Interviewer: The target is a polymerase beta nucleotidyltransferase domain-containing protein from Cysteiniphilum: MMNYGLNNYHIDEIHAILSLFPEIKTAVLFGSRAMGNYKEASDIDIALIGKEINFKVLINLKDQFENSNIPYFVDLVDYQTIASEALLEHIDEVGIIIYNSPSAD

The starting binder is a nanobody: EVQLVESGGGLVQAGGSLRLSCVASGIDSISYNLAWYRQPPGNERDWVATILGRLTSYADSVKGRFTVSRDNAKNTLYLQMNSLEPEDTATYYCWDQNRDIWGQGTLVTVSS

Here is the predicted structure of the unmutated complex.
């Protein structure tokens, strides 16, 4: 029921929003919510995987989250562009895959 | 040219096991982000499993029965399929998510 400080309605809405963007193939939760040391108002940190993800996709995705019922800031990163080895290691160690595209057709 | 080639499919009885391989060629190293999808006869291609580095995720229908793994030295992605059921019958495809490249598929037929 409680998943990373998010209820099922939040998780369902995150999935619905991500599914609007076929460019997004996989999404990985990281940061405090993935580690379990989040606070009530902690950001939702999501790394996005997909070859076709670009700046326009990120802006449009942020807009969807801002107009949603999700009451937390959603911090989005494009996995392909992560230069920080520390961040990549963090995601590898504590990351949780929360979304996979249900169909590739 | 970069190619993915699946193998290991075939006819197997229900309750049996198969190990699928996906070998990448034309590159120095296999991508960090890889997935298996399957297309049952007359249906759309459905997600089966994802491996991202050491992180794995599975469709509910295969959890506990299938295991995805990788061998970076061989540029190979594997899918170990146990306790196979007739509904697992499909063409299985590997997908390099970073390069957006699919293999040609390998057919798995599970007889009752």
């Amino acid at each position: 029921m409680m998943n990373y400080g998010l209820n099922n309605y939040h998780i369902d809405e995150i999935h619905a929003i991500l599914s609007l963007f076929p460019e997004i193939k996989t999404a990985v939760l990281f940061g405090s919510r993935a580690m379990g040391n989040y606070k009530e108002a902690s950001d939702i940190d999501i790394a996005l995987i997909g070859k076709e993800i670009n700046f326009k996709v990120l802006i449009n995705l942020k807009d969807q989250f801002e107009n949603s019922n999700i009451p937390y800031f959603v911090d989005l990163v494009d996995y392909q562009t992560i230069a920080s080895e520390a961040l990549l290691e963090h995601i590898d160690e504590v990351g949780i895959i929360i979304y996979n595209s249900p169909s590739a057709d | 040219e970069v190619q993915l080639v699946e193998s290991g499919g075939g006819l197997v009885q229900a309750g049996g096991s198969l190990r699928l391989s996906c070998v990448a060629s034309g590159i120095d190293s296999i991508s960090y982000n890889l997935a298996w999808y399957r297309q049952p006869p007359g249906n759309e291609r459905d997600w089966v499993a994802t491996i991202l580095g050491r992180l794995t995720s599975y469709a509910d229908s295969v959890k506990g029965r299938f295991t995805v793994s990788r061998d970076n030295a061989k540029n190979t992605l594997y899918l170990q399929m146990n306790s196979l059921e007739p509904e697992d019958t499909a063409t299985y495809y590997c997908w390099d998510q970073n390069r957006d490249i699919w293999g040609q598929g390998t057919l798995v037929t599970v007889s009752s």

How does it sit?

Designer: Its CDR2 lies against the target's Ile97 and Asn100, its framework meets the target's C-terminal tail, and CDR3 reaches target Lys25, Thr26 and Lys51. Numbering is sequential along each chain. Every structure and outcome here is computed, with no experiment to confirm it.

Interviewer: Take binder asparagine 33 to alanine, in CDR1, where asparagine rests on target Ile49. Does the mutant outperform the start?

Designer: Yes, it is predicted to, and becomes the parent sequence, the base for further mutations. Alanine hardly reaches Ile49, so the gain may come from removing a polar group from a greasy spot.

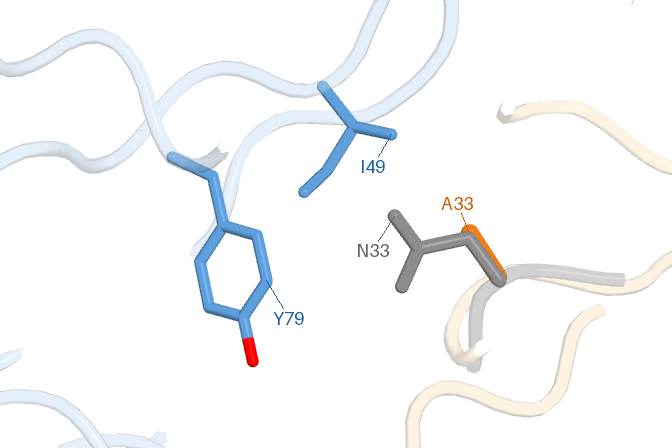
Asparagine 33 to alanine near Ile49 and Tyr79, with the old side chain gray, the new one orange and target residues blue. Only one of the repeated predictions is pictured each time, with dashes for its possible hydrogen bonds; the discussion ignores those that don't recur across predictions.

Interviewer: In CDR3, aspartate 100 to threonine. The aspartate grazes target Lys51. Stronger or weaker?

Designer: Weaker, by prediction. No reliable pose emerges, but losing a negative charge near lysine could matter.

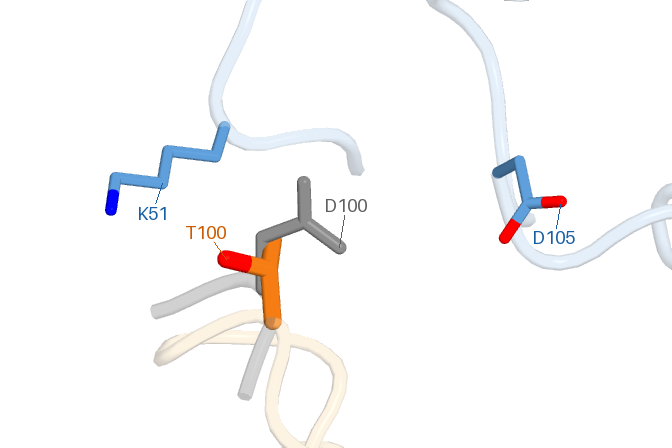
Aspartate 100 to threonine, with target Lys51 and Asp105.

Interviewer: Tyrosine 32 to lysine, with leucine 55 to serine in CDR2. The tyrosine leans on target Tyr79, the leucine on Gly95 and Ile97. Better or worse?

Designer: Much better in the model, and both carry forward. Lys32 meets the target's acidic Asp92, while Ser55 nestles against Ile96 and Ile97, hydrogen bonding to the latter's backbone. Either could be responsible.

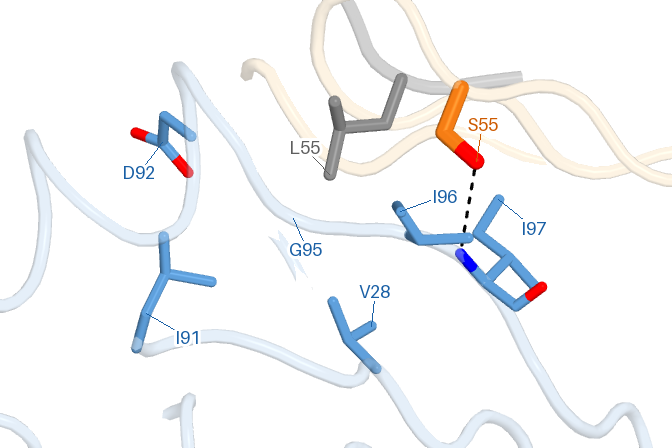
Leucine 55 to serine, with target Gly95, Ile96 and Ile97.

Interviewer: Aspartate 100, now against target Lys51, to glycine. Does it bind more tightly than the parent sequence?

Designer: No, less tightly, the model suggests. Glycine scarcely touches Lys51, and binder Trp95 leaves target Lys25. Again, the charge may help.

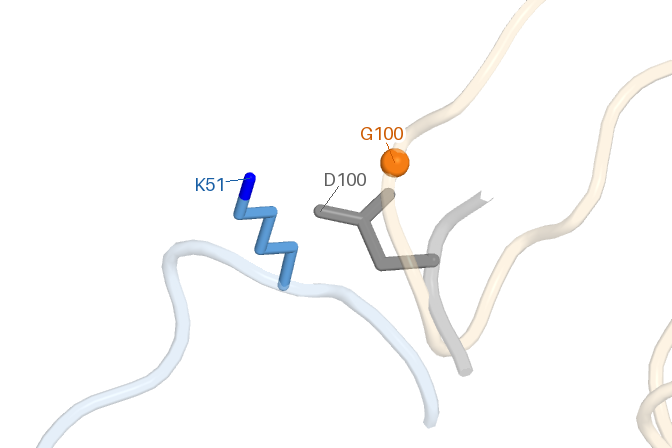
Aspartate 100 to glycine, with target Lys51.

Interviewer: Serine 55 to phenylalanine, replacing the hydroxyl bonded to the target's Ile97 backbone. Does this outperform the parent sequence?

Designer: No, it is predicted to fall far short, with no dependable pose. The ring cannot make that bond and is probably too bulky.

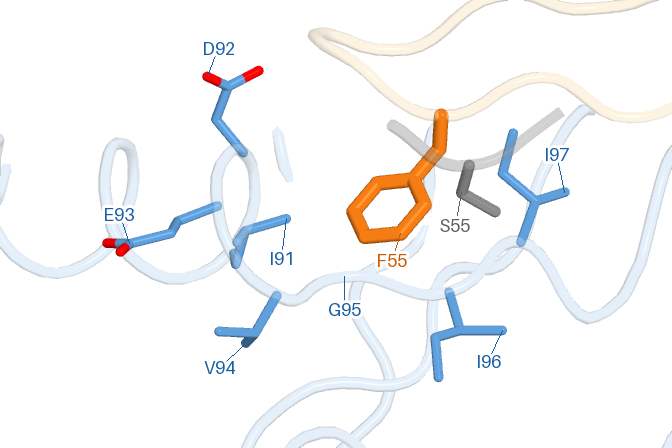
Serine 55 to phenylalanine, with target Gly95, Ile96 and Ile97.

Interviewer: Lysine 32 to tyrosine and serine 55 to tyrosine, at the contacts with target Asp92 and Ile97. Stronger or weaker?

Designer: Far weaker, as computed, and the placement is uncertain. A ring at 55 may again be the trouble, though the lysine goes too.

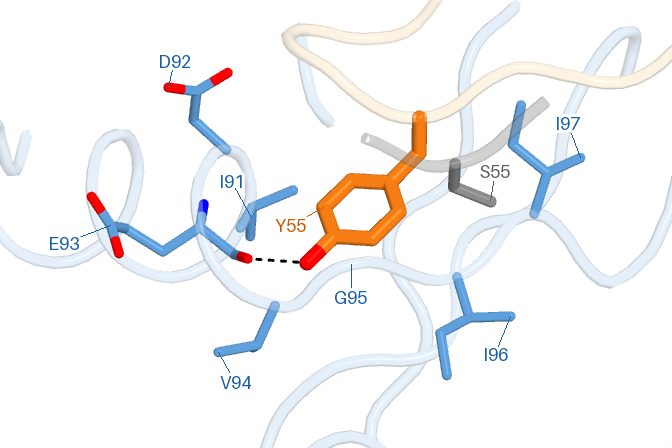
Serine 55 to tyrosine, with target Gly95, Ile96 and Ile97.

Interviewer: In CDR2, threonine 50 to phenylalanine. Threonine touches target Ile97 and hydrogen bonds to Asn100. Does binding improve or worsen?

Designer: It is expected to worsen sharply, with no trustworthy pose. Threonine's methyl and hydroxyl suit that mixed surface, whereas a ring probably crowds it.

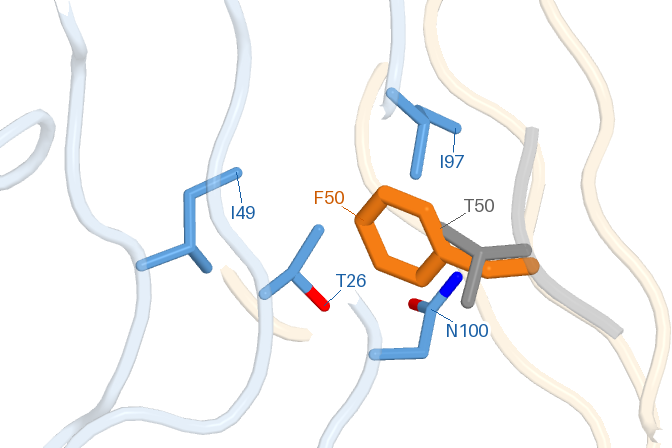
Threonine 50 to phenylalanine, with target Ile97 and Asn100.

Interviewer: Glycine 53 to valine, with serine 55 to aspartate. Glycine skims target Asp92, and serine holds the Ile97 backbone. Any tighter?

Designer: No, predicted binding is looser. Asp55 keeps the backbone bond and Val53 meets Asp92, but binder Leu52 loses target Tyr79. Valine may be shifting the loop.

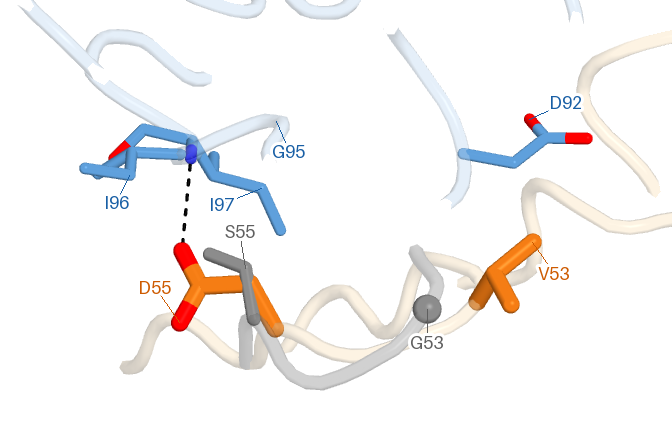
Serine 55 to aspartate and glycine 53 to valine, with target Asp92 and Ile97.

Interviewer: Threonine 56 to serine and asparagine 98 to serine. The first just brushes target Ile97, the second Tyr79 and Gln80. Does the mutant outperform?

Designer: Yes, in the prediction, so both join the parent sequence. The serines touch just as lightly, and binder Ser57 loses its bond to target Asn100, so the contacts don't explain the gain.

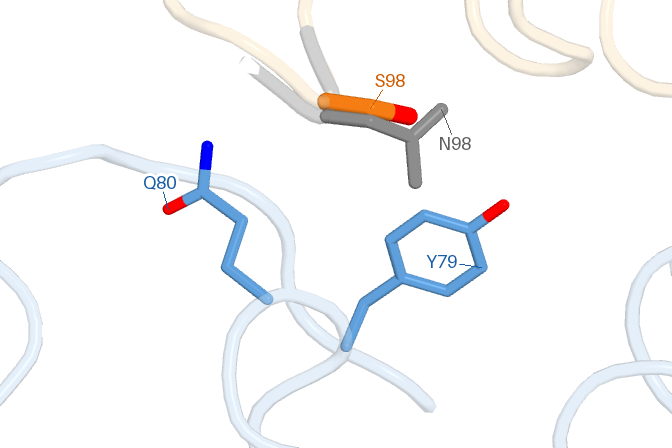
Asparagine 98 to serine, with target Tyr79 and Gln80.

Interviewer: Glycine 53 to leucine and serine 55 to threonine, beside target Asp92 and Ile97 respectively. Stronger or weaker?

Designer: Much weaker, the model says. Leu53 reaches Asp92, but Thr55 lacks the backbone bond and the Ile96 contact. Added bulk at either position could displace CDR2.

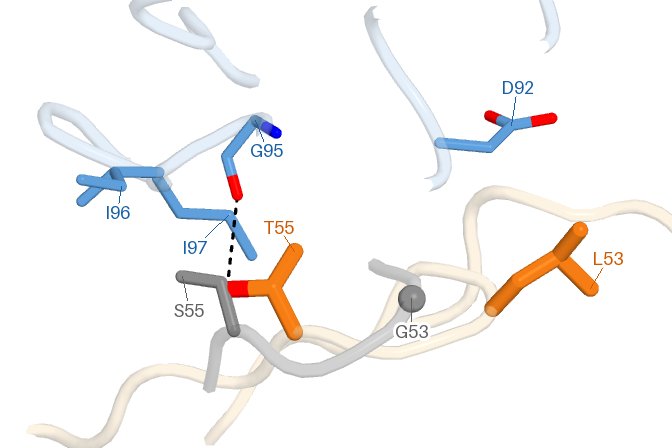
Serine 55 to threonine and glycine 53 to leucine, with target Asp92, Ile96 and Ile97.

Interviewer: Threonine 50 to alanine and serine 55 to histidine. The old hydroxyls bond to target Asn100 and Ile97. Better or worse?

Designer: Far worse, by prediction, with no credible pose. Removing both hydroxyls plausibly unseats CDR2, though their effects can't be separated.

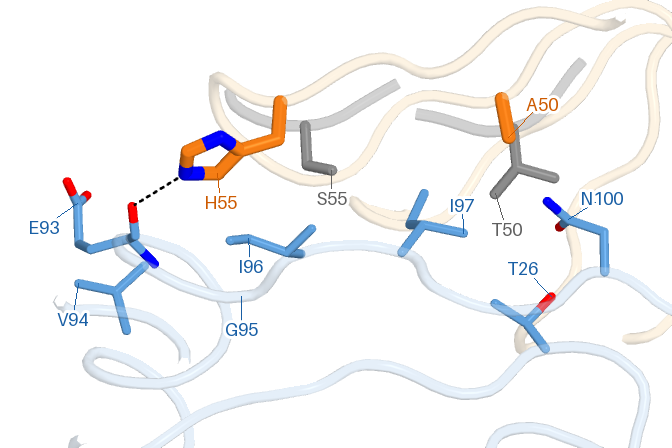
Serine 55 to histidine and threonine 50 to alanine, with target Ile97 and Asn100.

Interviewer: Glycine 53 to asparagine alone, at the edge of target Asp92. Does it bind more tightly?

Designer: No, less tightly in the model. Asparagine hydrogen bonds to Asp92's backbone, yet Leu52 loses target Tyr79 and Ser55 loses Ile96. The loop may need glycine's small size or flexibility.

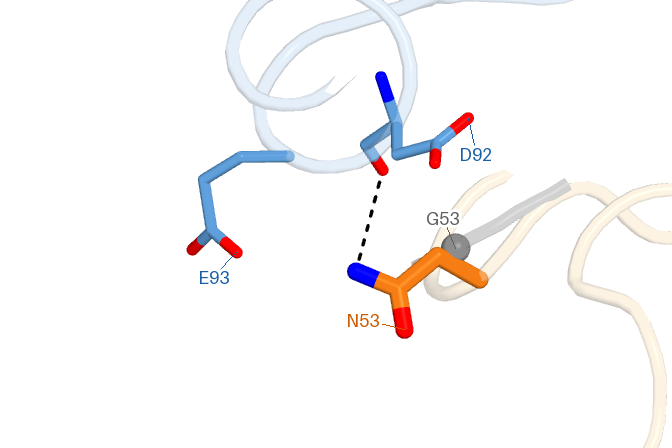
Glycine 53 to asparagine, with target Asp92 and Glu93.

Interviewer: Isoleucine 51 to valine and arginine 54 to lysine. Isoleucine hardly contacts target Ile97, while arginine forms a salt bridge with Glu93. Does this outperform?

Designer: No, predicted performance is alike, so the parent sequence stays. Valine remains peripheral and lysine only grazes Glu93, suggesting the bridge is dispensable.

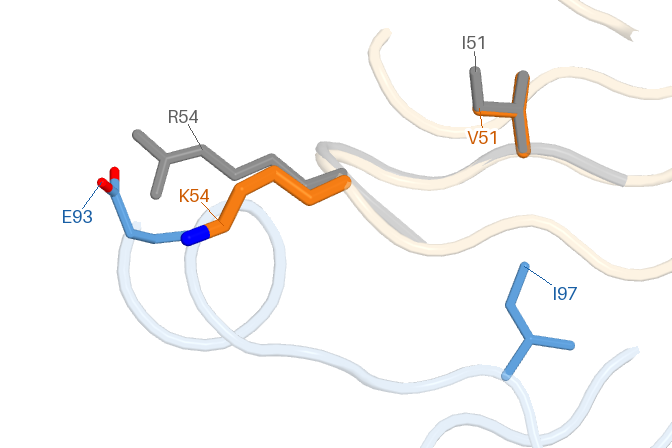
Arginine 54 to lysine and isoleucine 51 to valine, with target Glu93 and Ile97.

Interviewer: Serine 55 to aspartate and serine 57 to asparagine. Both serines lie on target Ile97. Stronger or weaker?

Designer: Neither, about on par as computed, and they aren't kept. Asp55 retains the backbone bond and Asn57 bonds to target Asn100. Compact polar residues seem acceptable here.

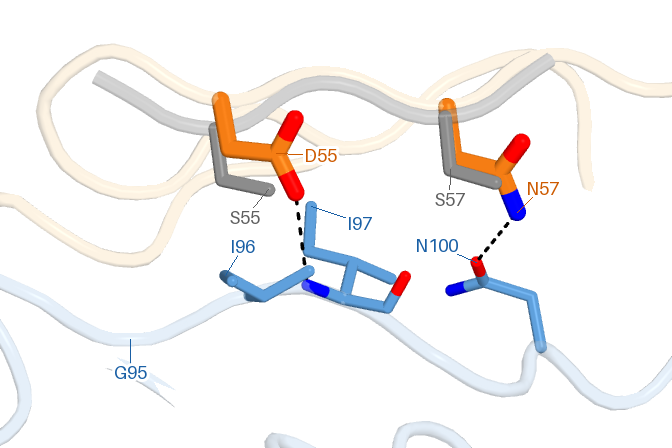
Serine 55 to aspartate and serine 57 to asparagine, with target Ile97 and Asn100.

Interviewer: Lysine 32 to asparagine and serine 55 to tyrosine, where the old residues meet target Asp92 and Ile97. Better or worse?

Designer: Most likely much worse, on the prediction. Like every mutant with a ring at 55, it finds no convincing pose, though losing lysine may contribute.

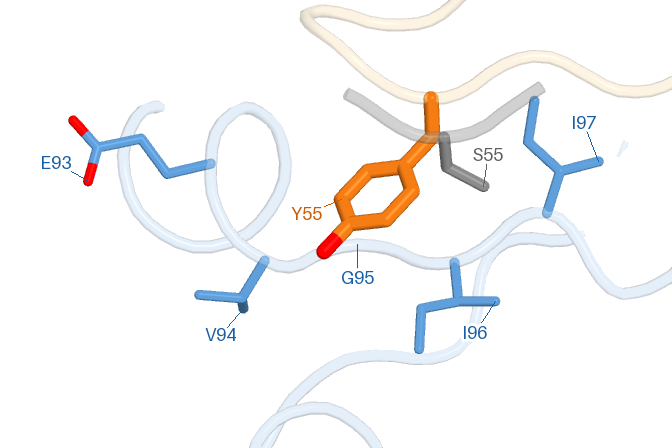
Serine 55 to tyrosine, with target Gly95, Ile96 and Ile97.

Interviewer: In CDR3, serine 98 to arginine. Serine scarcely reaches target Tyr79 and Gln80. Tighter?

Designer: Yes, modelled binding is tighter, and this becomes the parent sequence. Arginine hydrogen bonds to the backbones of target Tyr79, Gln80 and Ile82, and lies against Tyr79 and Leu88. Its reach and multiple donors probably outweigh the loss of binder Asp100's salt bridge to target Lys51.

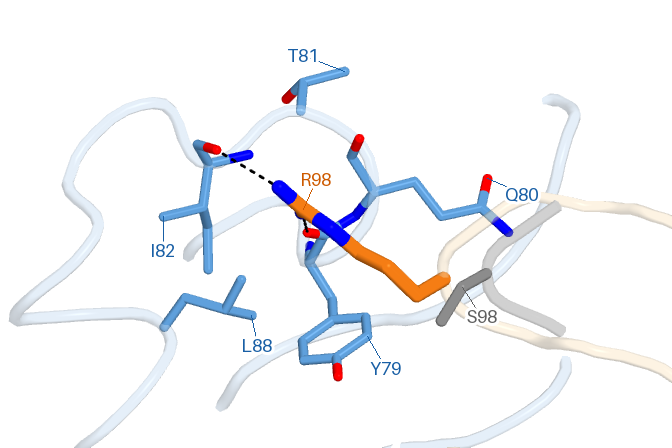
Serine 98 to arginine, with target Tyr79, Gln80, Ile82 and Leu88.

Interviewer: Alanine 33, now against target Tyr79, back to asparagine. Does it outperform?

Designer: No, it underperforms badly in the prediction. Asparagine bonds to target Tyr79 and Asp92, but binder Arg98 loses its backbone bonds to Tyr79 and Gln80. The larger residue seems to disturb better contacts nearby.

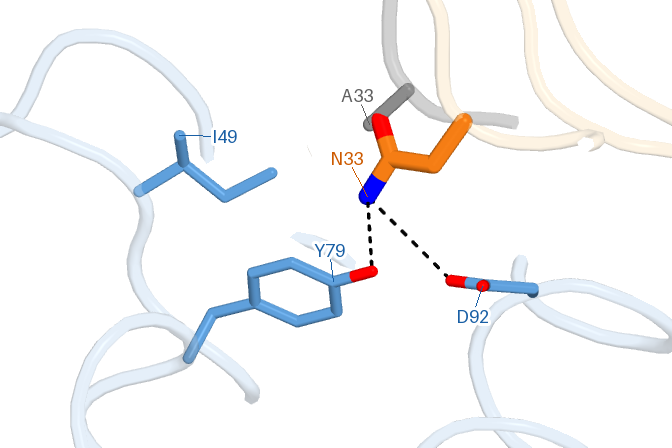
Alanine 33 to asparagine, with target Ile49, Tyr79 and Asp92.

Interviewer: Alanine 33 to phenylalanine and arginine 98 to asparagine. Both touch target Tyr79, and arginine also grips that loop's backbone. Stronger or weaker?

Designer: Far weaker, by prediction. Phe33 contacts target Val28, Ile49 and Tyr79, but Asn98 merely brushes Tyr79. Lost reach at 98 and bulk at 33 could both cost.

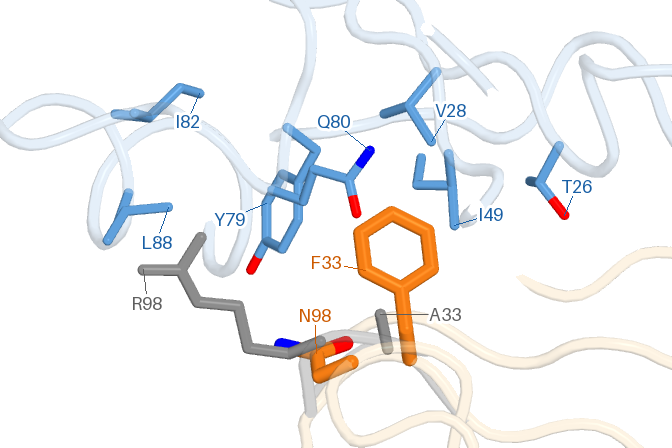
Arginine 98 to asparagine and alanine 33 to phenylalanine, with target Val28, Ile49 and Tyr79.

Interviewer: Glycine 53 to alanine and serine 55 to leucine. Glycine skirts target Asp92, and serine bonds to Ile97. Better or worse?

Designer: Much worse, as modelled. Alanine adds little contact, and leucine keeps only target Ile96. The missing backbone bond is a plausible cause, though glycine's loss may matter too.

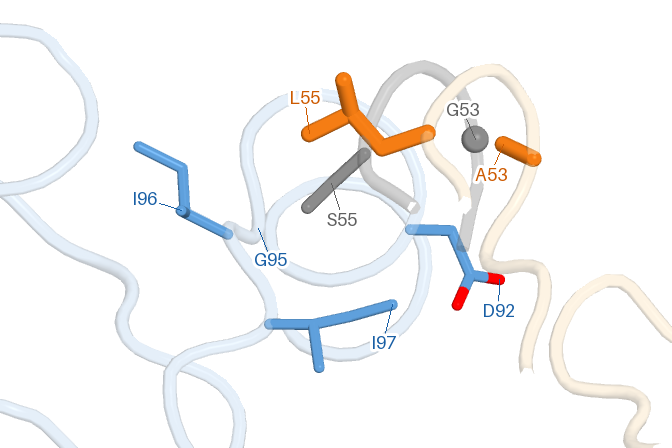
Serine 55 to leucine and glycine 53 to alanine, with target Asp92, Ile96 and Ile97.

Interviewer: Which design comes out best?

Designer: The one with Lys32, Ala33, Ser55, Ser56 and Arg98, predicted to bind far better than the start, in a confident pose: EVQLVESGGGLVQAGGSLRLSCVASGIDSISKALAWYRQPPGNERDWVATILGRSSSYADSVKGRFTVSRDNAKNTLYLQMNSLEPEDTATYYCWDQRRDIWGQGTLVTVSS

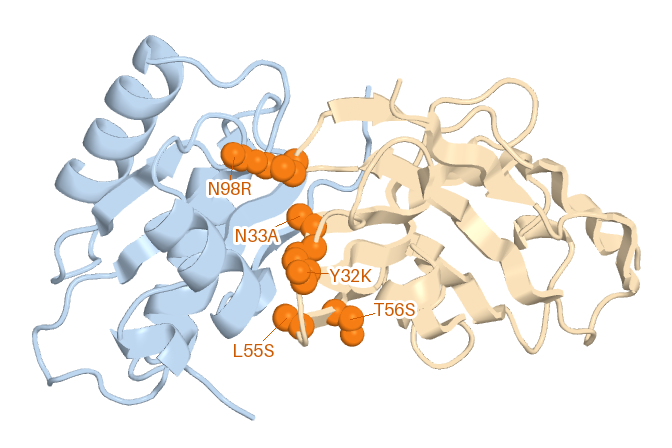
The final complex, with the target pale blue, the binder pale orange and side chains that differ from the start as orange spheres.

Interviewer: What does this target want from a binder?

Designer: The predictions favor compact polar residues along the target's Ile96 to Asn100 stretch: threonine at binder position 50, and serine, or perhaps aspartate, at 55 to engage the backbone. They favor arginine at 98 for the target's Tyr79 loop, alanine at 33, glycine at 53 and aspartate at 100 near target Lys51. Lysine at 32 fits beside target Asp92, though it never changes alone. Framework Arg45 and Trp47 hold the target's tail throughout the final pose. The predictions argue against rings at 50 or 55, larger residues at 33 or 53, and new hydrogen bonds gained at the expense of neighboring contacts.